# Mutating a minibinder against a pyridoxamine 5'-phosphate oxidase domain protein

Our target was a pyridoxamine 5'-phosphate oxidase N-terminal domain-containing protein.

Target sequence: MVMALPQSVKKILQDKTYGHVVTRNADGTPQVTMVWMDVEGDEVLFNTAEGRLKPKNLRRDPRVIVSVQDRNDPQSHMVLHGKASVTEAGADQHIDKLAKRFLGADKYPFRRPGEKRLIVRIKVDRIGGYGPKMQPWT

Starting binder: NLTSKEYAEILKKNAEAAIKTGDPILMALAAALQDMEEDPNEPLTIEEQKKFIKEFAKAFKKYKASQ

Modelled complex:
Amino acid sequence: MVMALPQSVKKILQDKTYGHVVTRNADGTPQVTMVWMDVEGDEVLFNTAEGRLKPKNLRRDPRVIVSVQDRNDPQSHMVLHGKASVTEAGADQHIDKLAKRFLGADKYPFRRPGEKRLIVRIKVDRIGGYGPKMQPWT
Amino acid sequence: NLTSKEYAEILKKNAEAAIKTGDPILMALAAALQDMEEDPNEPLTIEEQKKFIKEFAKAFKKYKASQ
Repeated sequence: MVMALPQSVKKILQDKTYGHVVTRNADGTPQVTMVWMDVEGDEVLFNTAEGRLKPKNLRRDPRVIVSVQDRNDPQSHMVLHGKASVTEAGADQHIDKLAKRFLGADKYPFRRPGEKRLIVRIKVDRIGGYGPKMQPWT
Repeated sequence: NLTSKEYAEILKKNAEAAIKTGDPILMALAAALQDMEEDPNEPLTIEEQKKFIKEFAKAFKKYKASQ
């Protein structure tokens, strides 16, 4: 069941936060990559590009896990479980927004020629891991 | 001047050094490099490798100035 995100989770995801995103390859093995995280409302976001493995995997099997660890408190981490959708609308503006946040750059500097950017939107249905004082993320 | 393999070795060293700093911008560049290398059948071009090297150099200079 899709859940509303706790404000403590949103606060972390609105900062310069990286996540390890787990998708499923066609052969069932996991693909794990590190991405720049974002949040909009109760949806967890990241940006990718058309033709890459992540959007191919997620269109075939939308199940996704995102792991985020606090480098200053290794015991504090969240594991977001959900289902992804892949959209084009606003994706160019979104990656430039992320480039400003993470790099201080007005434009994302690593676009490939002809590249079509994509937003992956994750509707979270379960949060694992422990937050501050070893409490669940609620 | 350099081969694609030689540029890739420089990028690996840059990313390793970036991670050791814990600096948000350097870490963000390492993540962007990993995102670009997601599909092993689409390796970075030499031009893309040079662009990453330039961006790492800028971010390292800024990081060092802030120490």

Every structure and binding outcome here was predicted, and none was checked by experiment.

## E to I at position 38

With isoleucine at 38, the target was predicted to be engaged far worse than by the parent, our starting design. From binder helix 2, E38 had hydrogen-bonded to target Q31 and the backbone of L53 and K54, and formed a salt bridge with K54. Isoleucine's side chain could offer neither interaction, and the variant found no reliable placement.

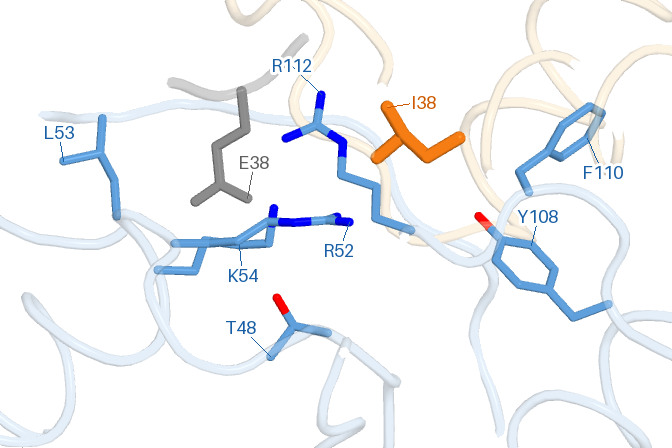
E (gray) to I (orange) at position 38, overlaid on the parent's pose, with target residues including R52, L53 and K54 in blue. Throughout, dashed lines are the polar contacts of just the one model drawn; the text follows the consensus of the predictions, so the two can differ.

## P to L at position 24

The leucine variant probably bound less strongly, the prediction said. P24, in helix 2, had made a backbone hydrogen bond to target Y18. The variant's position was uncertain, so we could only suspect that proline's rigidity mattered.

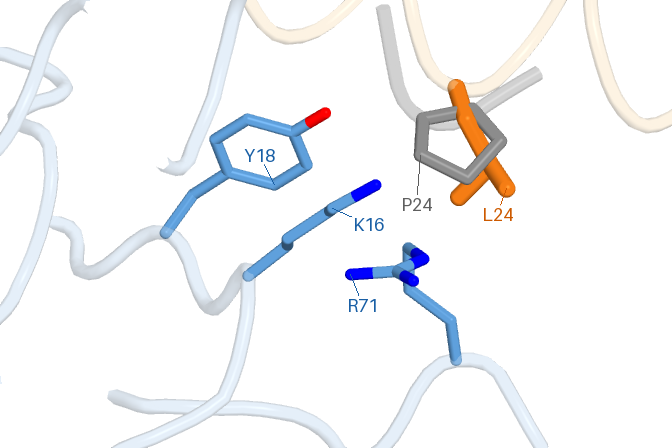
P to L at position 24, with target K16, Y18 and R71.

## A to I at position 28

The modelled grip of the isoleucine variant loosened sharply. A28, on helix 2, had nestled against target Y18, W36 and F102, with backbone hydrogen bonds to the first two. No convincing complex emerged, perhaps because this aromatic pocket lacked room for a branched side chain.

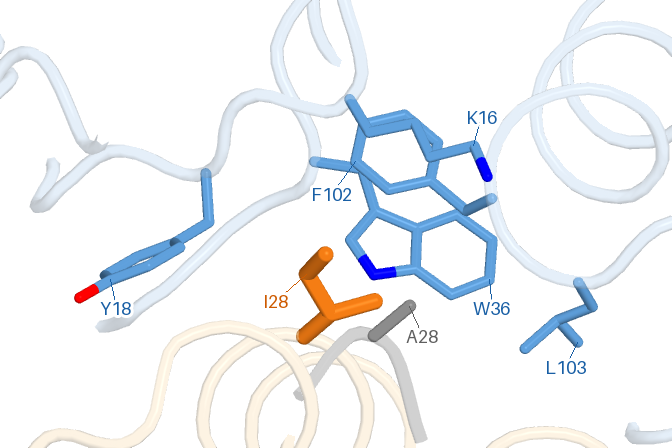
A to I at position 28, with target Y18, W36 and F102.

## F to P at position 52

With proline at 52, the binder appeared to underperform the parent in the prediction. F52 had rested against target F110. Proline removed that ring and may have bent helix 3, though the variant could not be placed with confidence.

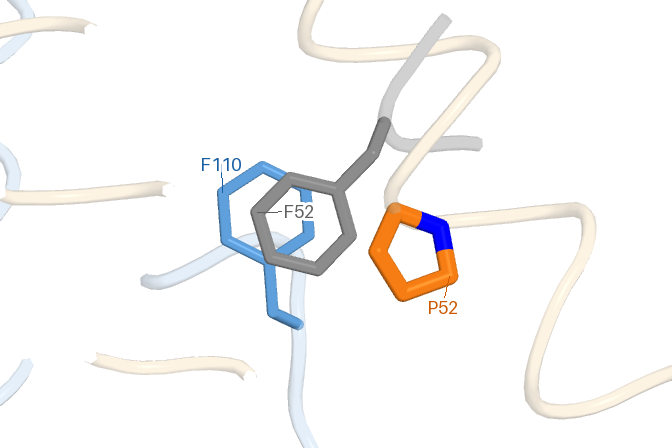
F to P at position 52, overlaid on the parent's pose, with target F110.

## I to E at position 25

This mutation greatly boosted predicted affinity, giving us a new parent. On helix 2, I25 had leaned on target L103, whereas glutamate only grazed F102 and L103. Further along, binder D35 switched its salt bridge from target K54 to R117, while binder Q34 and E38 gained packing against target T33 and R52, respectively. The benefit may therefore have come from the helix settling differently.

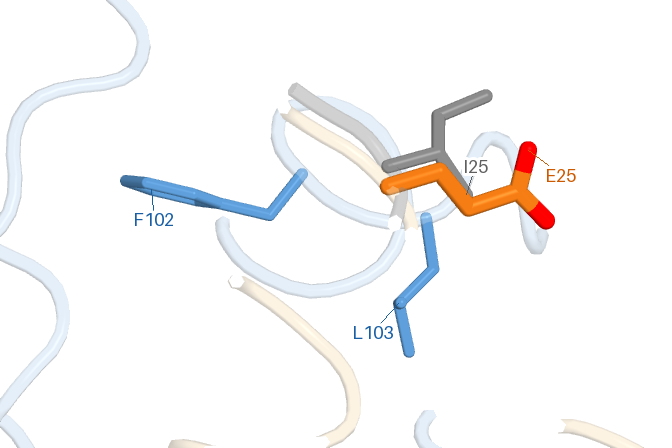
I to E at position 25, with target F102 and L103.

## D to P at position 39

With proline at 39, computed engagement was far worse than the parent's. D39, in the loop after helix 2, had only brushed target G51 and R52, so its contacts explained little. The variant had no dependable pose; perhaps proline distorted the backbone beside binder E38.

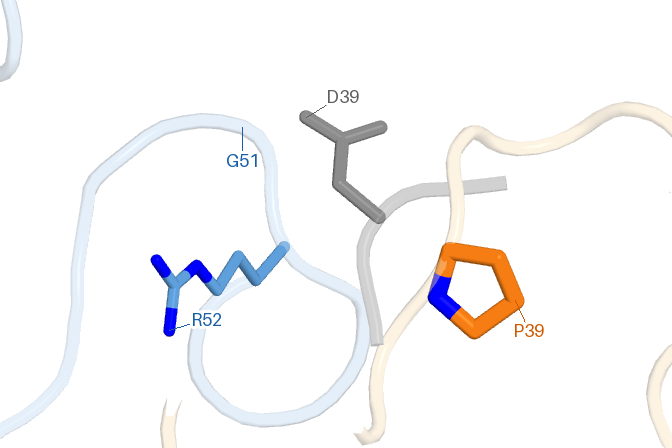
D to P at position 39, with target G51 and R52.

## E to N at position 42

The asparagine variant was predicted to bind more strongly, and became the parent. This loop position kept its backbone hydrogen bond to target R112 but gave up its packing and salt bridge there. Those losses did not explain the improvement.

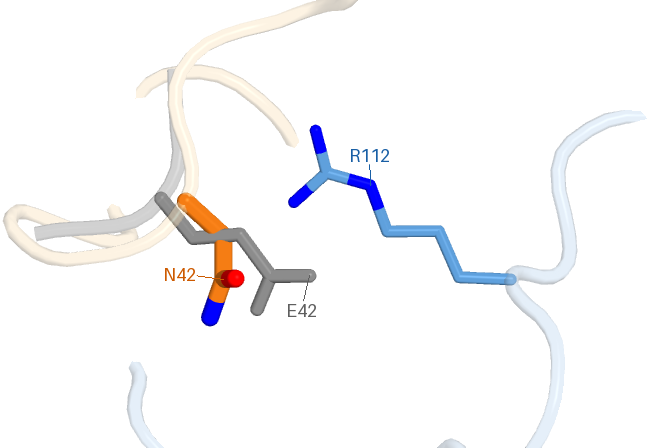
E to N at position 42, with target R112.

## P to D at position 24

The aspartate variant's predicted grip loosened. Like proline, it touched target K16 and made a backbone hydrogen bond to Y18. It even added a salt bridge to target R71, which also bonded to the backbone of binder G22. As with leucine, losing proline's rigidity may have been the cost.

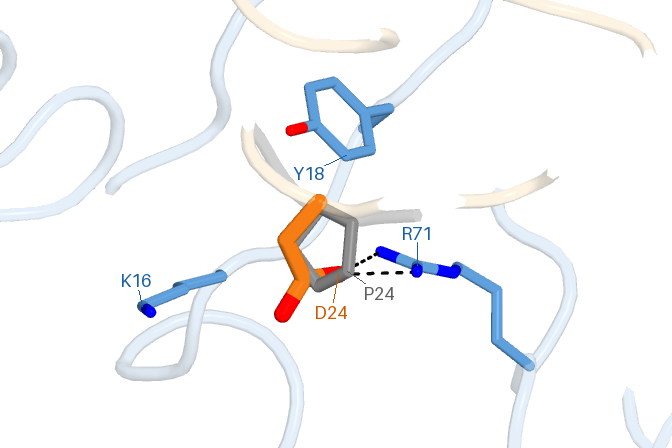
P to D at position 24, with target K16, Y18 and R71.

## A to P at position 28

With proline at 28, the modelled binder fell short of the parent. The residue still met target W36 and F102, but lost L103 and Y18, including the hydrogen bond to Y18. A new salt bridge from binder E25 to target K16 apparently could not compensate.

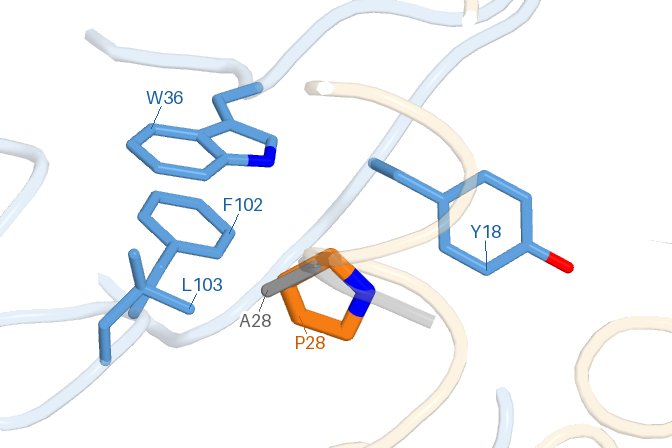
A to P at position 28, with target Y18, W36, F102 and L103.

## M to Y at position 36, N to S at 42, and F to I at 52

Together, these mutations severely compromised predicted affinity. On helix 2, M36 had touched target F110 and R112; tyrosine also reached R52, Y108 and E115 and added hydrogen bonds. Binder S42 and I52 kept their predecessors' contacts, while D39 lost a salt bridge to target R52. Crowding by tyrosine was plausible, but this step isolated no culprit.

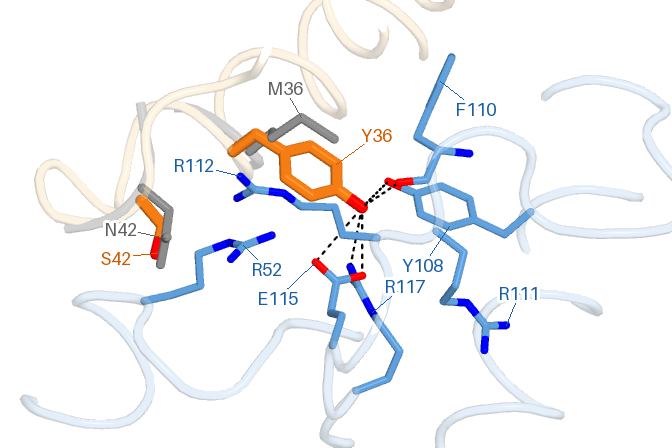
M to Y at position 36 and N to S at 42, with target Y108, F110, R112 and E115.

## A to L at positions 28 and 32, and F to W at 52

This variant was expected to lose much of the parent's affinity. Binder L32 and W52 still met target F110, but L28 lacked alanine's backbone hydrogen bonds to target Y18 and W36. Binder L29 also let go of target L103, and binder Q34 of target T33 and the M34 backbone. The combined bulk may have displaced helix 2.

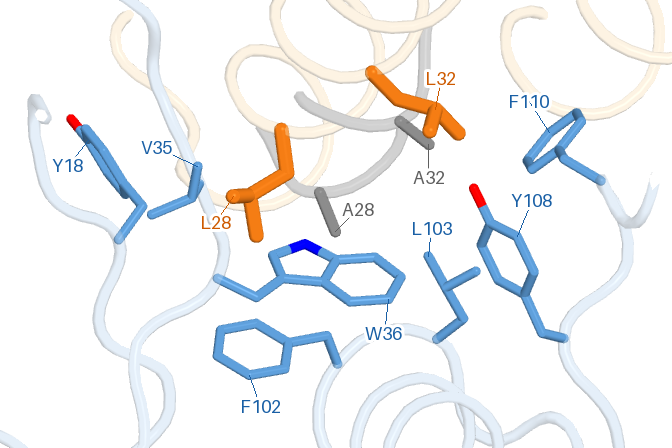
A to L at positions 28 and 32, with target Y18, W36, F102 and F110.

## E to K at position 38

With lysine at 38, predicted engagement fell far below the parent's. Glutamate's whole network with target Q31 and R52 through K54 gave way to packing against T33, and binder D35 traded target R117 for K54. Alongside the isoleucine result, this suggested that the site needed a negatively charged hydrogen-bond acceptor.

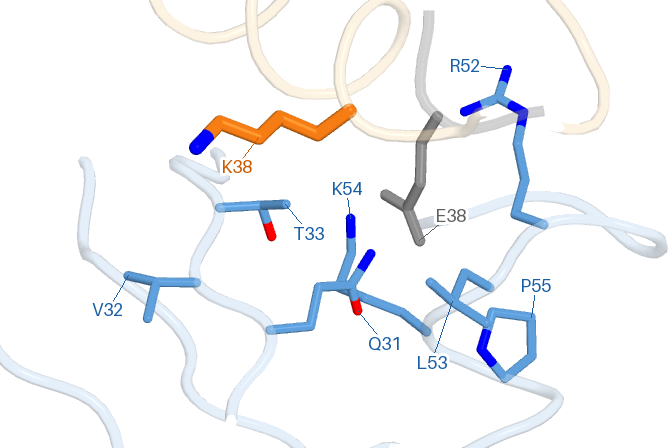
E to K at position 38, with target Q31, T33, L53 and K54.

## P to Y at position 43, L to I at 44, and K to P at 51

This variant's computed grip loosened greatly. Loop positions 43 and 44 met target R112 as before, but position 51 lost its packing and hydrogen bond with target P109. Binder D39 and N42 lost bonds to target R52 and R112, respectively. Proline may have disrupted helix 3, though it was not tested alone.

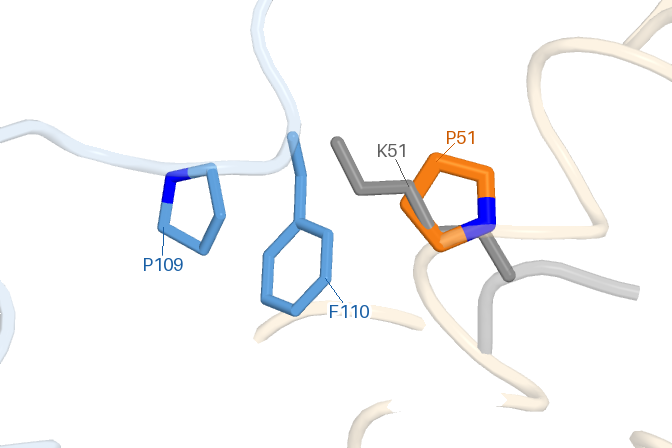
K to P at position 51, with target P109 and F110.

## T to S at position 21, M to A at 36, and E to A at 55

With these mutations, the binder was predicted to outbind the parent, and replaced it. Position 21, in helix 1, made no lasting contact either way, and position 55, in helix 3, stayed against target F110. Unlike methionine, A36 only skimmed target R52 and R112. Binder N42 gained a hydrogen bond to R112 and binder L44 settled against it, although D39 lost its salt bridge to target R52. Perhaps the smaller residue let the loop approach, but the credit belonged to the trio.

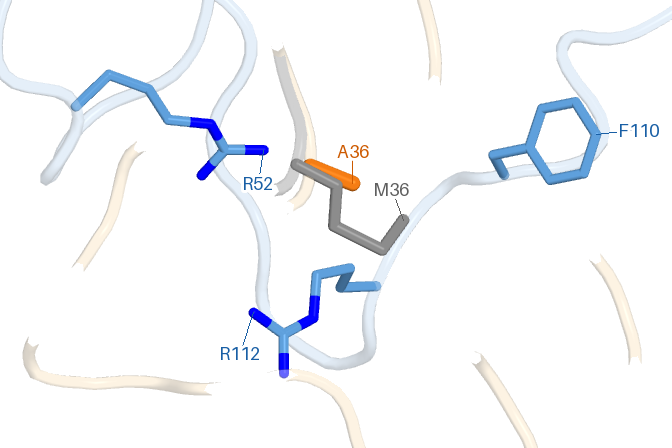
M to A at position 36, with target R52, F110 and R112.

## A to L at position 32

Alone, this mutation badly compromised predicted affinity. From helix 2, A32 had sat against target Y108 and F110, and leucine additionally reached W36. Binder D35 gained polar contacts, but K51 lost its packing against target P109. The extra bulk probably disturbed a close fit.

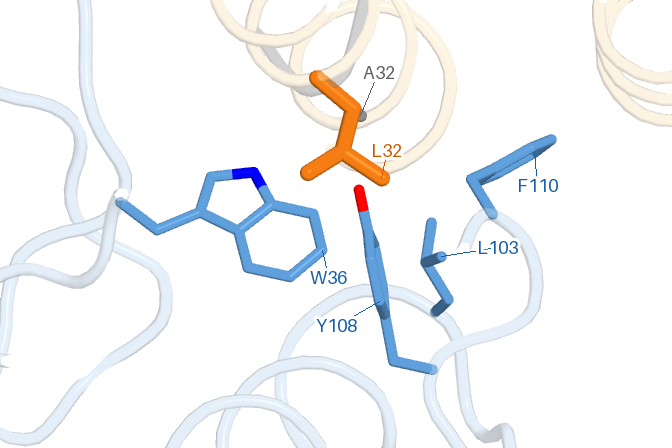
A to L at position 32, with target W36, Y108 and F110.

## E to D at position 48

The aspartate variant was expected to lose affinity. This helix 3 position kept its salt bridge to target R112 but no longer lay against it, and binder K51 lost packing with target P109. Glutamate's length seemed to matter, since the charge was unchanged.

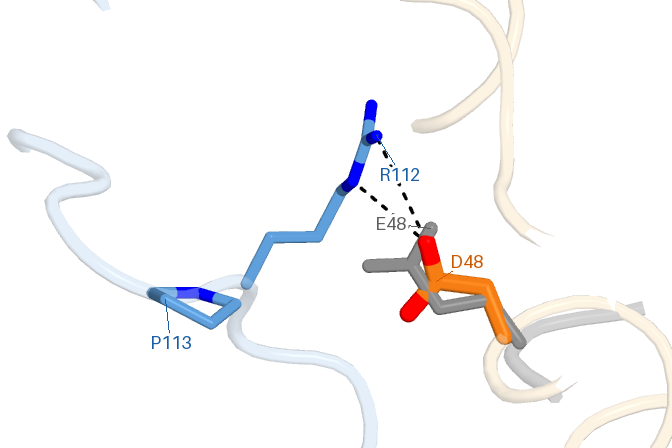
E to D at position 48, with target R112 and P113.

## A to G at position 28, N to Q at 42, and A to K at 55

With these mutations in place, modelled engagement was far worse than the parent's. G28 kept its backbone hydrogen bonds but lost alanine's packing in the aromatic pocket. Q42 retained only the backbone bond to target R112, while K55 still touched target F110. Binder A31 and D39 slipped off target M34 and G51, respectively. An underfilled pocket was one possible cause among several.

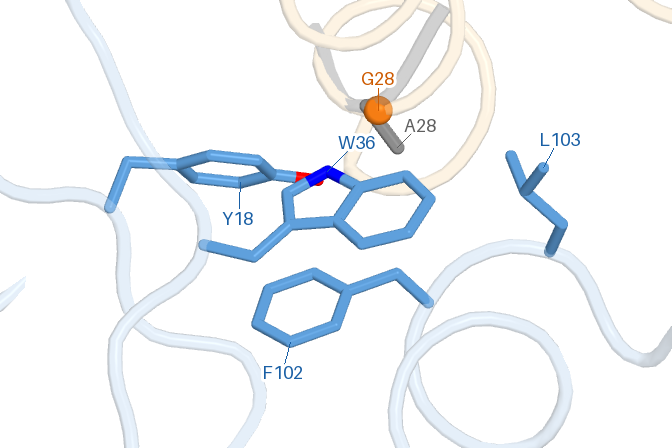
A to G at position 28, with target Y18, W36, F102 and L103.

## The mutations carried forward

The best design combined T to S at position 21, I to E at 25, M to A at 36, E to N at 42, and E to A at 55. It was predicted to bind far better than the start, with a confidently modelled interface.

Final binder: NLTSKEYAEILKKNAEAAIKSGDPELMALAAALQDAEEDPNNPLTIEEQKKFIKAFAKAFKKYKASQ

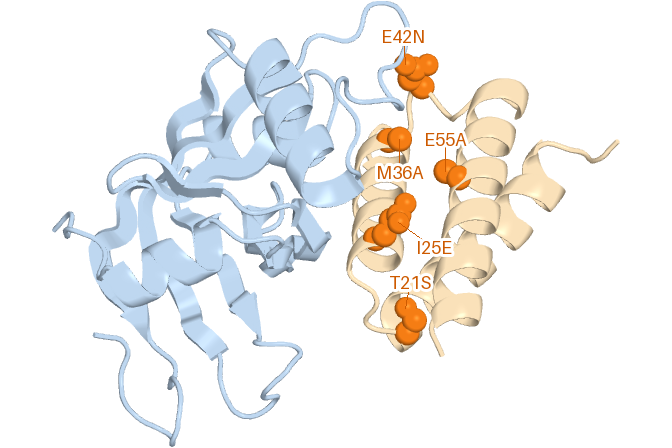
The final complex, with the target pale blue, the binder pale orange, and side chains that differ from the start as orange spheres.

So what did this target want? The predictions favored a close-fitting helix 2, with proline at 24, alanine at 28 against target Y18, W36 and F102, and alanine at 32 against target Y108 and F110. Further along, they favored acids, with binder D35 pairing with target R52 and R117, and E38 with target Q31 and K54.

Beyond that helix, the favored binder held target R112 with asparagine at 42 and glutamate at 48, and covered target P109 and F110 with K51 and F52. Glutamate beat isoleucine at 25, while small residues at 21, 36 and 55 were supported only as a group.

The predictions argued against bulk at 28 or 32, losing the acid at 38, shortening it at 48, and proline at 28, 39 or 52. Extra contacts alone were no promise of better predicted binding.